The target is the HPr family phosphocarrier protein from Eubacteriales.

Target sequence: MLIKEITITNPQGLQSKSAALFIQKASGYKASIWIANGERKANGKSLLGVLSLGIGKGTVVSLQVEGEDEAEAASELESYLLSDMGENN

Starting minibinder sequence: SDAEEIFRYLDQIFDLLEEARGLSEKQQKGKKKKIRKLLRRILKRLRKVMSPEYAIVFIKKGRDLIKGNLELRDARILAKAIHRIVEDSQ

Computed backbone of the complex, before any changes:
Amino acid sequence: MLIKEITITNPQGLQSKSAALFIQKASGYKASIWIANGERKANGKSLLGVLSLGIGKGTVVSLQVEGEDEAEAASELESYLLSDMGENN
Amino acid sequence: SDAEEIFRYLDQIFDLLEEARGLSEKQQKGKKKKIRKLLRRILKRLRKVMSPEYAIVFIKKGRDLIKGNLELRDARILAKAIHRIVEDSQ
């Protein structure tokens, strides 16, 4: 099990387009993926779950990944969350 | 344009969601039927207004919502997300 805390710097946060791309990437892995905004936690493969978290700029999210491909999943998702996933929004 | 049609349908959905506040499940039935119809029209146009790489995600989820028991909270979340994407593409 890998847990990473990531500060979202993208002005749009993890919503709309960025959330769709996040769950698309997450769904490519067998690992269980959870993302949290404080006490609110959602399945990282659930579009409505992720959208409901209300993750905006400056939010510190907790990414929890557990499974056979957890290292690859955590690496890609962390890299995506640290990217400028909203510059094209 | 397709974007203008989508905005028009979204506005109607938002109105129906506001009208449904505080109503019983029975009273919401007709509004849910209208929302499903409007969502179906939006989904048919999404590929024309947003990138294929994320359009498929919204279309797939929207179809699931339409087929199931349409939870108004879920419909609101999806409609807001689509509105933001289409607005940003203008």
């Amino acid at each position: 099990m890998l847990i990473k805390e990531i500060t979202i710097t993208n002005p749009q946060g993890l919503q709309s387009k960025s959330a769709a791309l996040f769950i698309q990437k997450a769904s490519g892995y067998k690992a269980s993926i959870w993302i949290a905004n404080g006490e609110r936690k959602a399945n990282g493969k659930s579009l409505l779950g992720v959208l409901s978290l209300g993750i905006g700029k400056g939010t510190v999210v907790s990414l929890q990944v557990e499974g056979e491909d957890e290292a690859e999943a955590a690496s890609e998702l962390e890299s995506y969350l640290l990217s400028d996933m909203g510059e094209n929004n | 344009s397709d974007a203008e049609e989508i905005f028009r349908y979204l506005d109607q959905i938002f109105d129906l969601l506001e009208e449904a506040r505080g109503l019983s499940e029975k009273q919401q039935k007709g509004k849910k039927k209208k929302i499903r119809k409007l969502l179906r029209r939006i989904l048919k146009r999404l590929r024309k207004v947003m990138s294929p790489e994320y359009a498929i995600v919204f279309i797939k989820k929207g179809r699931d919502l339409i087929k199931g028991n349409l939870e108004l909270r879920d419909a609101r979340i999806l409609a807001k997300a689509i509105h933001r994407i289409v607005e940003d593409s203008q």

Nothing here has been measured in the lab: the structures and all effects on binding are a model's predictions.

## E53K

The starting design is our first template, the design a mutant is built on and compared with. What happens if E53K reverses a charge in its helix 3?

Prediction: The mutation is expected to hurt. Binder E53 rests against target L21 and hydrogen-bonds through its backbone to target Q24. The mutant cannot be placed reliably on the target, so its contacts offer no explanation. The template is unchanged.

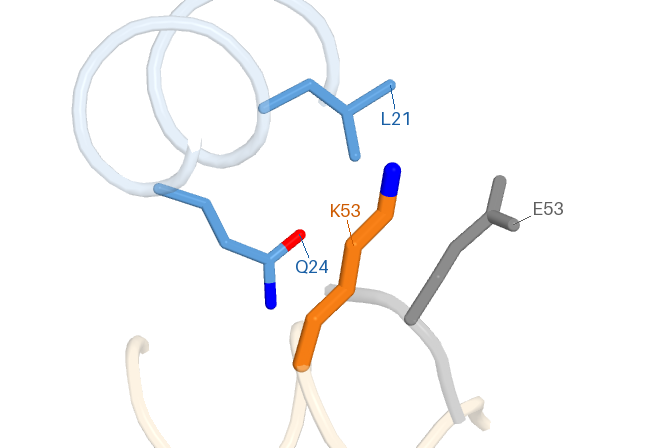
E53K laid onto the template's pose near target L21 and Q24, with the old side chain gray, the new one orange and target residues blue. Only one of the repeated predictions is pictured each time, with dashes for its possible hydrogen bonds; some don't hold up in repeat predictions, and the text doesn't count them.

## D74L

Binder D74, in helix 4, lies against target L48. Would D74L give that leucine a better partner?

Prediction: Predicted affinity decreases, and D74 stays. Pairing two leucines sounds attractive, but the mutant has no dependable binding arrangement. Perhaps this position is partly exposed to water, where aspartate is more comfortable.

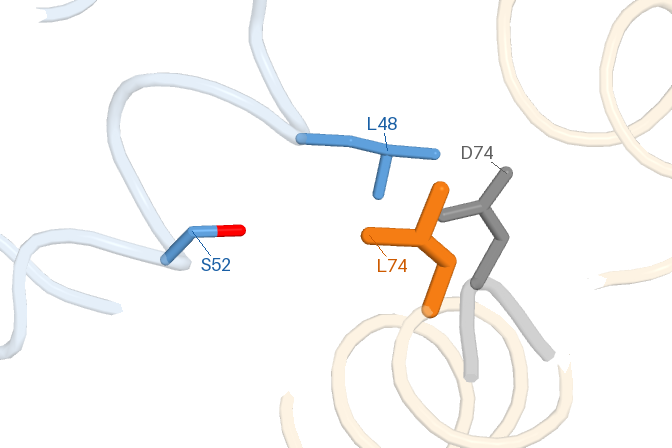
D74L with target L48 and S52.

## F58Y/S89E

What comes of F58Y/S89E, which adds a hydroxyl in helix 3 and a negative charge at the end of helix 4?

Prediction: The pair is expected to help, and this mutant becomes the template. Binder Y58 keeps the phenylalanine's contacts with target S16, A20 and L47 and adds a hydrogen bond to the S16 backbone. Binder S89 had no lasting partner, whereas E89 forms a salt bridge with target K17. Either gain could outweigh the contact lost between binder V57 and target I23.

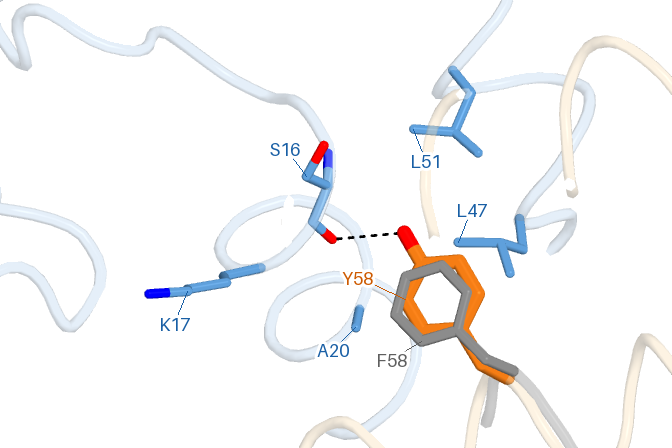
F58Y with target S16, K17, A20, L47 and L51.

## L78E

Can helix 4 take another negative charge, through L78E?

Prediction: Predicted affinity decreases sharply, so L78 remains. This binder leucine sits against target L48, and with glutamate no convincing complex emerges. The likely cost is stripping water from a charge in nonpolar surroundings.

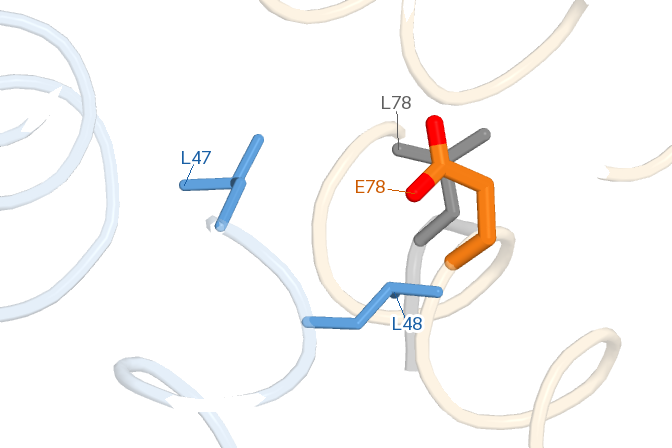
L78E with target L47 and L48.

## V57D

How does helix 3 respond when V57D replaces a small hydrophobic side chain with a small acidic one?

Prediction: Expected affinity is about the same, and the template keeps V57. Valine touches target A20, Q24 and L47, while aspartate trades that packing for a hydrogen bond to Q24. Binder K61 also loses target L47. The new bond may roughly repay these losses.

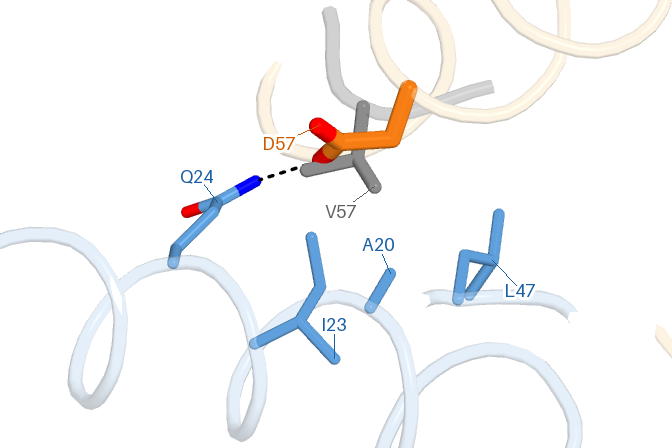
V57D with target A20, I23, Q24 and L47.

## I77M

Does it matter if I77M puts a flexible, unbranched side chain in helix 4?

Prediction: Modelled affinity holds steady, and the mutation is not kept. Isoleucine contacts target L48 and L51; methionine contacts L48 and S52, while binder V57 regains target I23. This looks like an even exchange of packing.

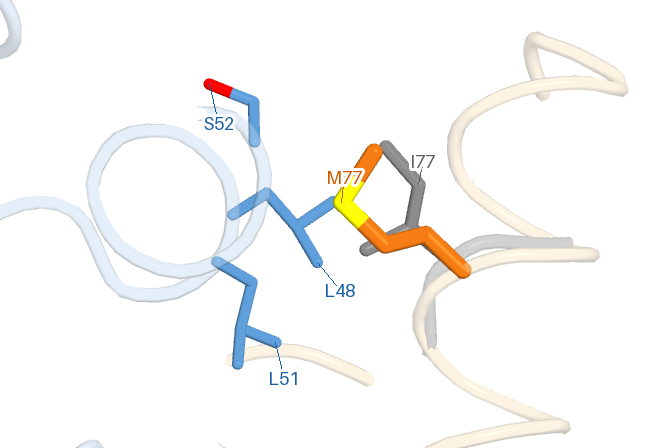
I77M with target L48, L51 and S52.

## I85A

Farther along helix 4, what if I85A trims the side chain to a methyl group?

Prediction: This is expected to hurt badly, and I85 stays. The isoleucine lies against target S16 and K17, whereas the alanine mutant cannot be positioned with confidence. Alanine is probably too short to fill that space.

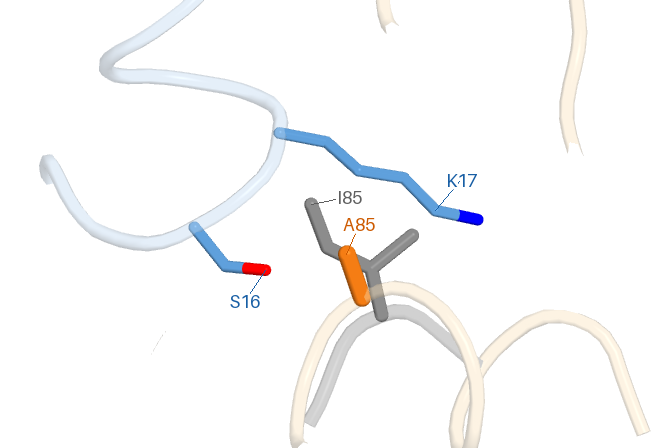
I85A with target S16 and K17.

## K61H

K61H exchanges a long, charged chain in helix 3 for a compact ring. Which way does the result go?

Prediction: Predicted affinity increases greatly, and H61 joins the template. Lysine touched target L47 and L48. Histidine fits against target I23, S46 and L47 and hydrogen-bonds to the L47 backbone. Binder V57 also picks up target I23, and binder I77 reaches target S52. A mostly neutral ring plausibly suits this spot because it can lie against nonpolar side chains while satisfying a polar backbone group.

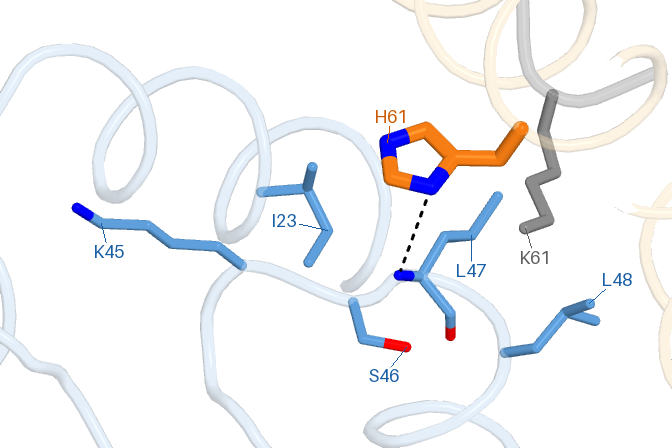
K61H with target I23, K45, S46, L47 and L48.

## L78A/A81Y

Suppose L78A/A81Y shifts bulk one turn along helix 4. What follows?

Prediction: A large decrease in predicted affinity follows, and the template stands. Binder A78 only grazes target L48, which leucine packed against. Y81 keeps the alanine's contact with target L51, adds Q15 and S16, and hydrogen-bonds to Q15. However, binder Y58 and R84 lose their packing against target S16, as does binder E89 against target K17. A gap at 78, crowding at 81 or both could be responsible.

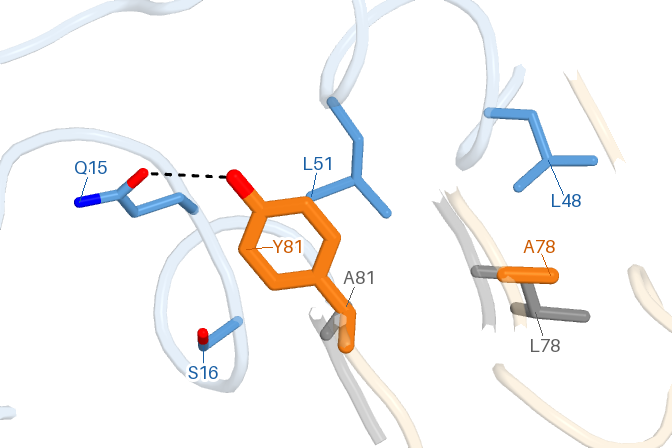
L78A/A81Y with target Q15, S16, L48 and L51.

## R73M

Binder R73, in helix 4, sits near another positive residue, target R40. What is removing its charge with R73M worth?

Prediction: Computed affinity hardly moves, so R73 is retained. Methionine ends the like-charge pairing but finds no stable contact with the target. Water may already screen the two arginines from each other.

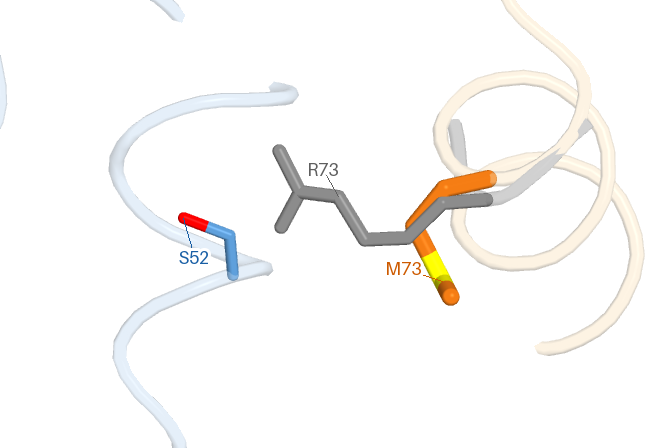
R73M with target S52.

## E53D/R84Y

What about E53D/R84Y, a shorter acid in helix 3 together with an aromatic ring in helix 4?

Prediction: The pair is expected to make little difference, and neither mutation is kept. Binder D53 only brushes target L21 and Q24, where glutamate packed against L21. Y84 still touches target S16 but hydrogen-bonds to Q12 in place of Q15. Binder D88 gains a salt bridge to target K17, while binder H61 loses its bond to target L47 and binder A81 leaves target L51. Gains and losses appear to cancel.

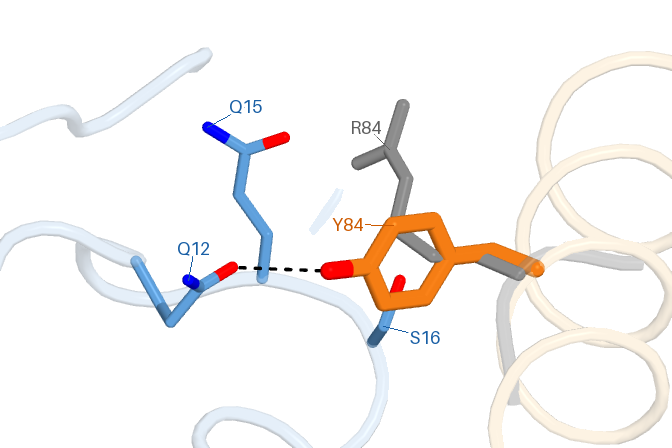
R84Y with target Q12, Q15 and S16.

## R63K/L65M

Do two conservative swaps in helix 3, R63K/L65M, shift the balance?

Prediction: Predicted affinity is essentially unchanged, and the template stays as it is. Neither arginine nor lysine at binder position 63 engages the target consistently. M65 meets target L48 just as leucine does, suggesting that either hydrophobic chain can serve.

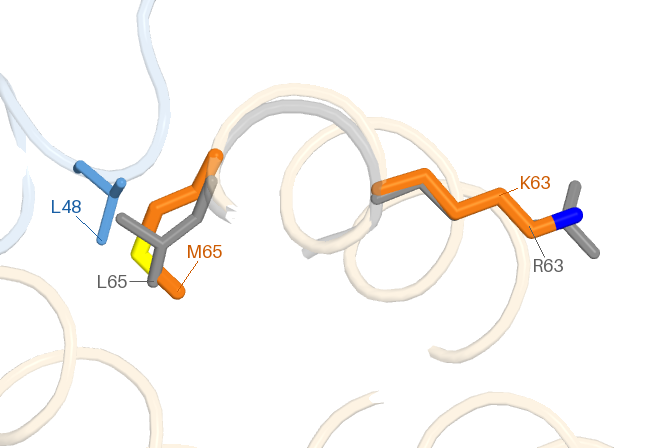
R63K/L65M with target L48.

## V57E/I85G

V57E/I85G puts an acid in helix 3 and removes a side chain from helix 4. How does this mutant fare?

Prediction: It is expected to hurt a great deal and is set aside. Binder E57 keeps target A20 and I23, loses L47 and hydrogen-bonds to Q24. G85 gives up packing against target S16 and K17 for a backbone hydrogen bond to S16. The backbones of binder E53 and A81 also gain bonds, to target Q24 and S16 respectively.

Meanwhile, binder H61 loses its bond to target L47, and binder L65 and E89 lose their packing against target L48 and K17. New hydrogen bonds apparently cannot replace what is lost. The earlier I85A result casts suspicion on glycine, which also tends to destabilize helices, but the two mutations are not separated here.

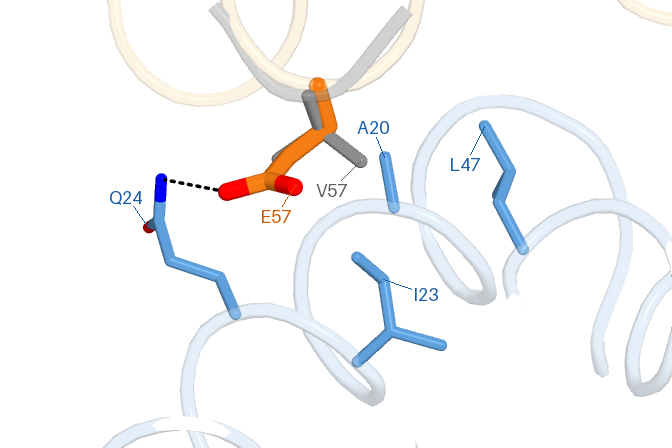
V57E with target A20, I23, Q24 and L47.

## E53L/H61Y

Within helix 3, what does E53L/H61Y do by removing a charge and enlarging a ring?

Prediction: Predicted affinity decreases, and both mutations are dropped. Binder L53 touches target L21 as glutamate did. Y61 retains target I23, S46 and L47, but its hydrogen bond goes to the backbone of K45 instead of L47. Binder R84 also slips off target S16. The longer ring may fit less well, though L53 could share the blame.

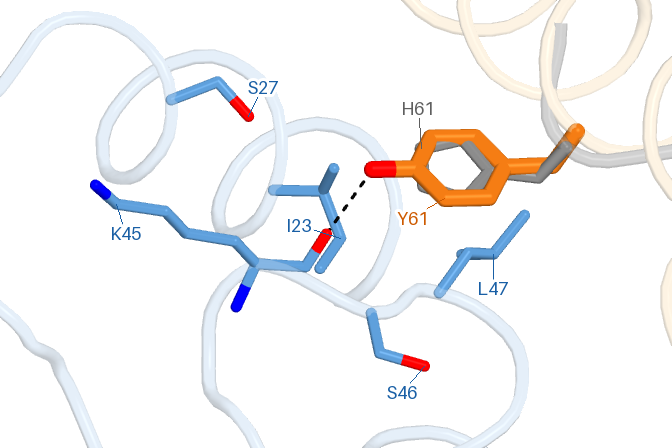
H61Y with target I23, S27, K45, S46 and L47.

## Y54Q/I77W

Y54Q/I77W takes an aromatic side chain out of helix 3 and puts one into helix 4. What is the net effect?

Prediction: Expected affinity decreases steeply, leaving the template in place. Binder Y54 lies against target K17 and L21, whereas Q54 touches K17 and A20. W77 holds target L51 and S52 but loses L48. Binder E53 gains contact with target Q24, and binder E89 stops packing against target K17. Either the loss of the ring over L21 or the bulk of tryptophan might account for the result.

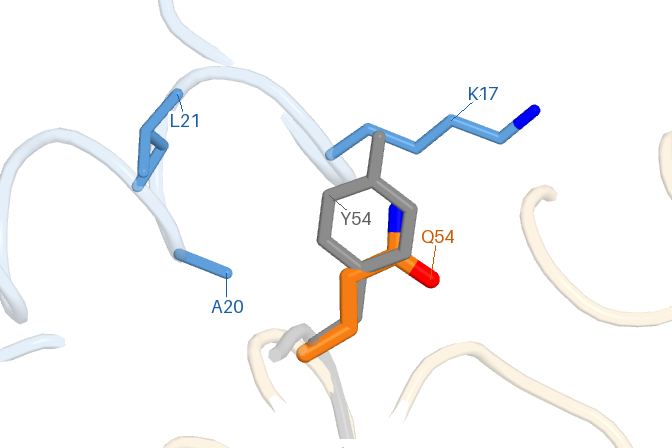
Y54Q with target K17, A20 and L21.

## V57F

Binder V57 faces a nonpolar patch from helix 3. What if V57F offers that patch a larger hydrophobic group?

Prediction: The mutation is expected to hurt severely, so valine stays. It nestles among target A20, I23 and L47, while the phenylalanine mutant yields no trustworthy complex. Since the small aspartate was tolerated in an earlier template, size may matter more than polarity here.

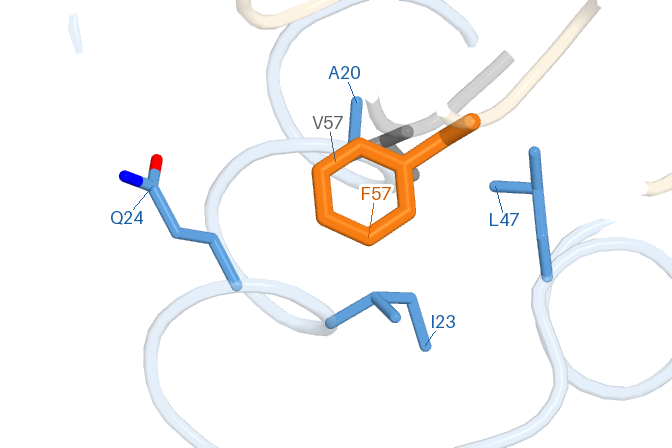
V57F with target A20, I23, Q24 and L47.

## E53K/I77L

What happens when E53K/I77L combines the charge reversal in helix 3 with a change of branching in helix 4?

Prediction: Predicted affinity increases, and this mutant becomes the template. Binder K53 keeps the contact with target L21, while L77 keeps target L51 and S52 and gives up L48. These contacts do not explain the gain. E53K alone was unfavorable in the starting design, which hints at a role for leucine, a good helix former. But the template has changed since then, and I77L is not tested alone.

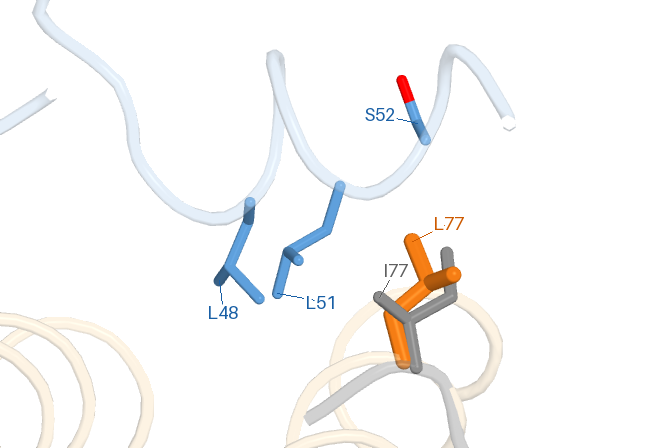
I77L with target L48, L51 and S52.

## Y54E

Binder Y54, in helix 3, neighbors the positive target K17. Does Y54E suit that setting?

Prediction: The swap is expected to hurt, and Y54 is kept. Glutamate still touches target K17, but forms no salt bridge and loses L21. Binder K53 and V57 gain target Q24, while binder L77 loses target L51. As with glutamine, the missing ingredient may be the ring's broad packing surface.

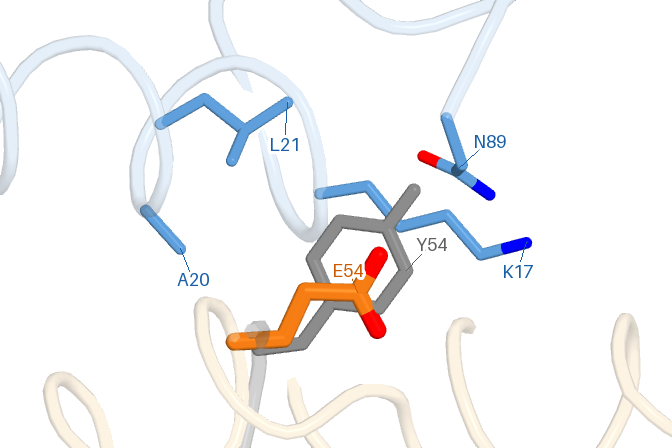
Y54E with target K17, A20, L21 and N89.

## What does this target want?

The best design of the series carries E53K/F58Y/K61H/I77L/S89E. Its predicted affinity is far higher than that of the start, and its interface is modelled with confidence.

Final sequence: SDAEEIFRYLDQIFDLLEEARGLSEKQQKGKKKKIRKLLRRILKRLRKVMSPKYAIVYIKHGRDLIKGNLELRDARLLAKAIHRIVEDEQ

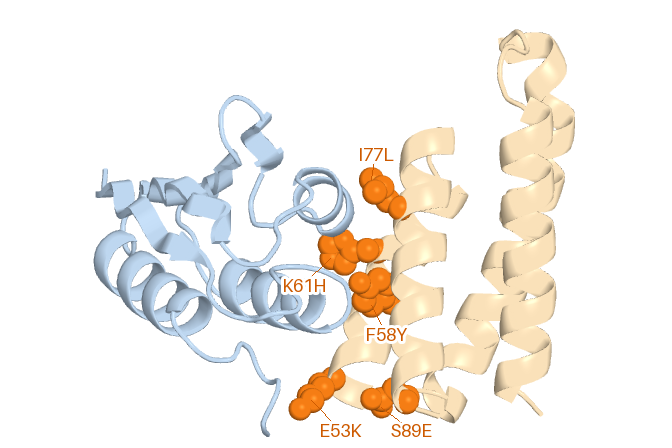
The whole final complex, with the target pale blue, the binder pale orange and side chains that differ from the start as orange spheres.

In binder helix 3, the predictions favor histidine at 61, against target I23 and L47, which is the clearest single gain. They also favor a small residue at 57, an aromatic ring at 54 across target K17 and L21, and tyrosine at 58, bonded to the target S16 backbone. Leucine or methionine serves at 65, beside target L48.

In binder helix 4, they favor aspartate at 74 and leucine at 78 against target L48, a medium-sized hydrophobic residue at 77 by target L51 and S52, and isoleucine at 85 over target S16 and K17. Binder A81 touches target L51, while binder R84 and E89 supply polar links to target Q15 and K17. Y58 and E89 are supported only as a pair, as are K53 and L77.

The predictions argue against a bulky ring at binder position 57, leucine at 74, an acid at 54 or 78, and a shortened side chain at 85. Larger rings at 61, 77 and 81 are also suspect, though each appears only in a double mutant. Overall, they favor hydrogen bonds and salt bridges that add to snug packing without displacing it.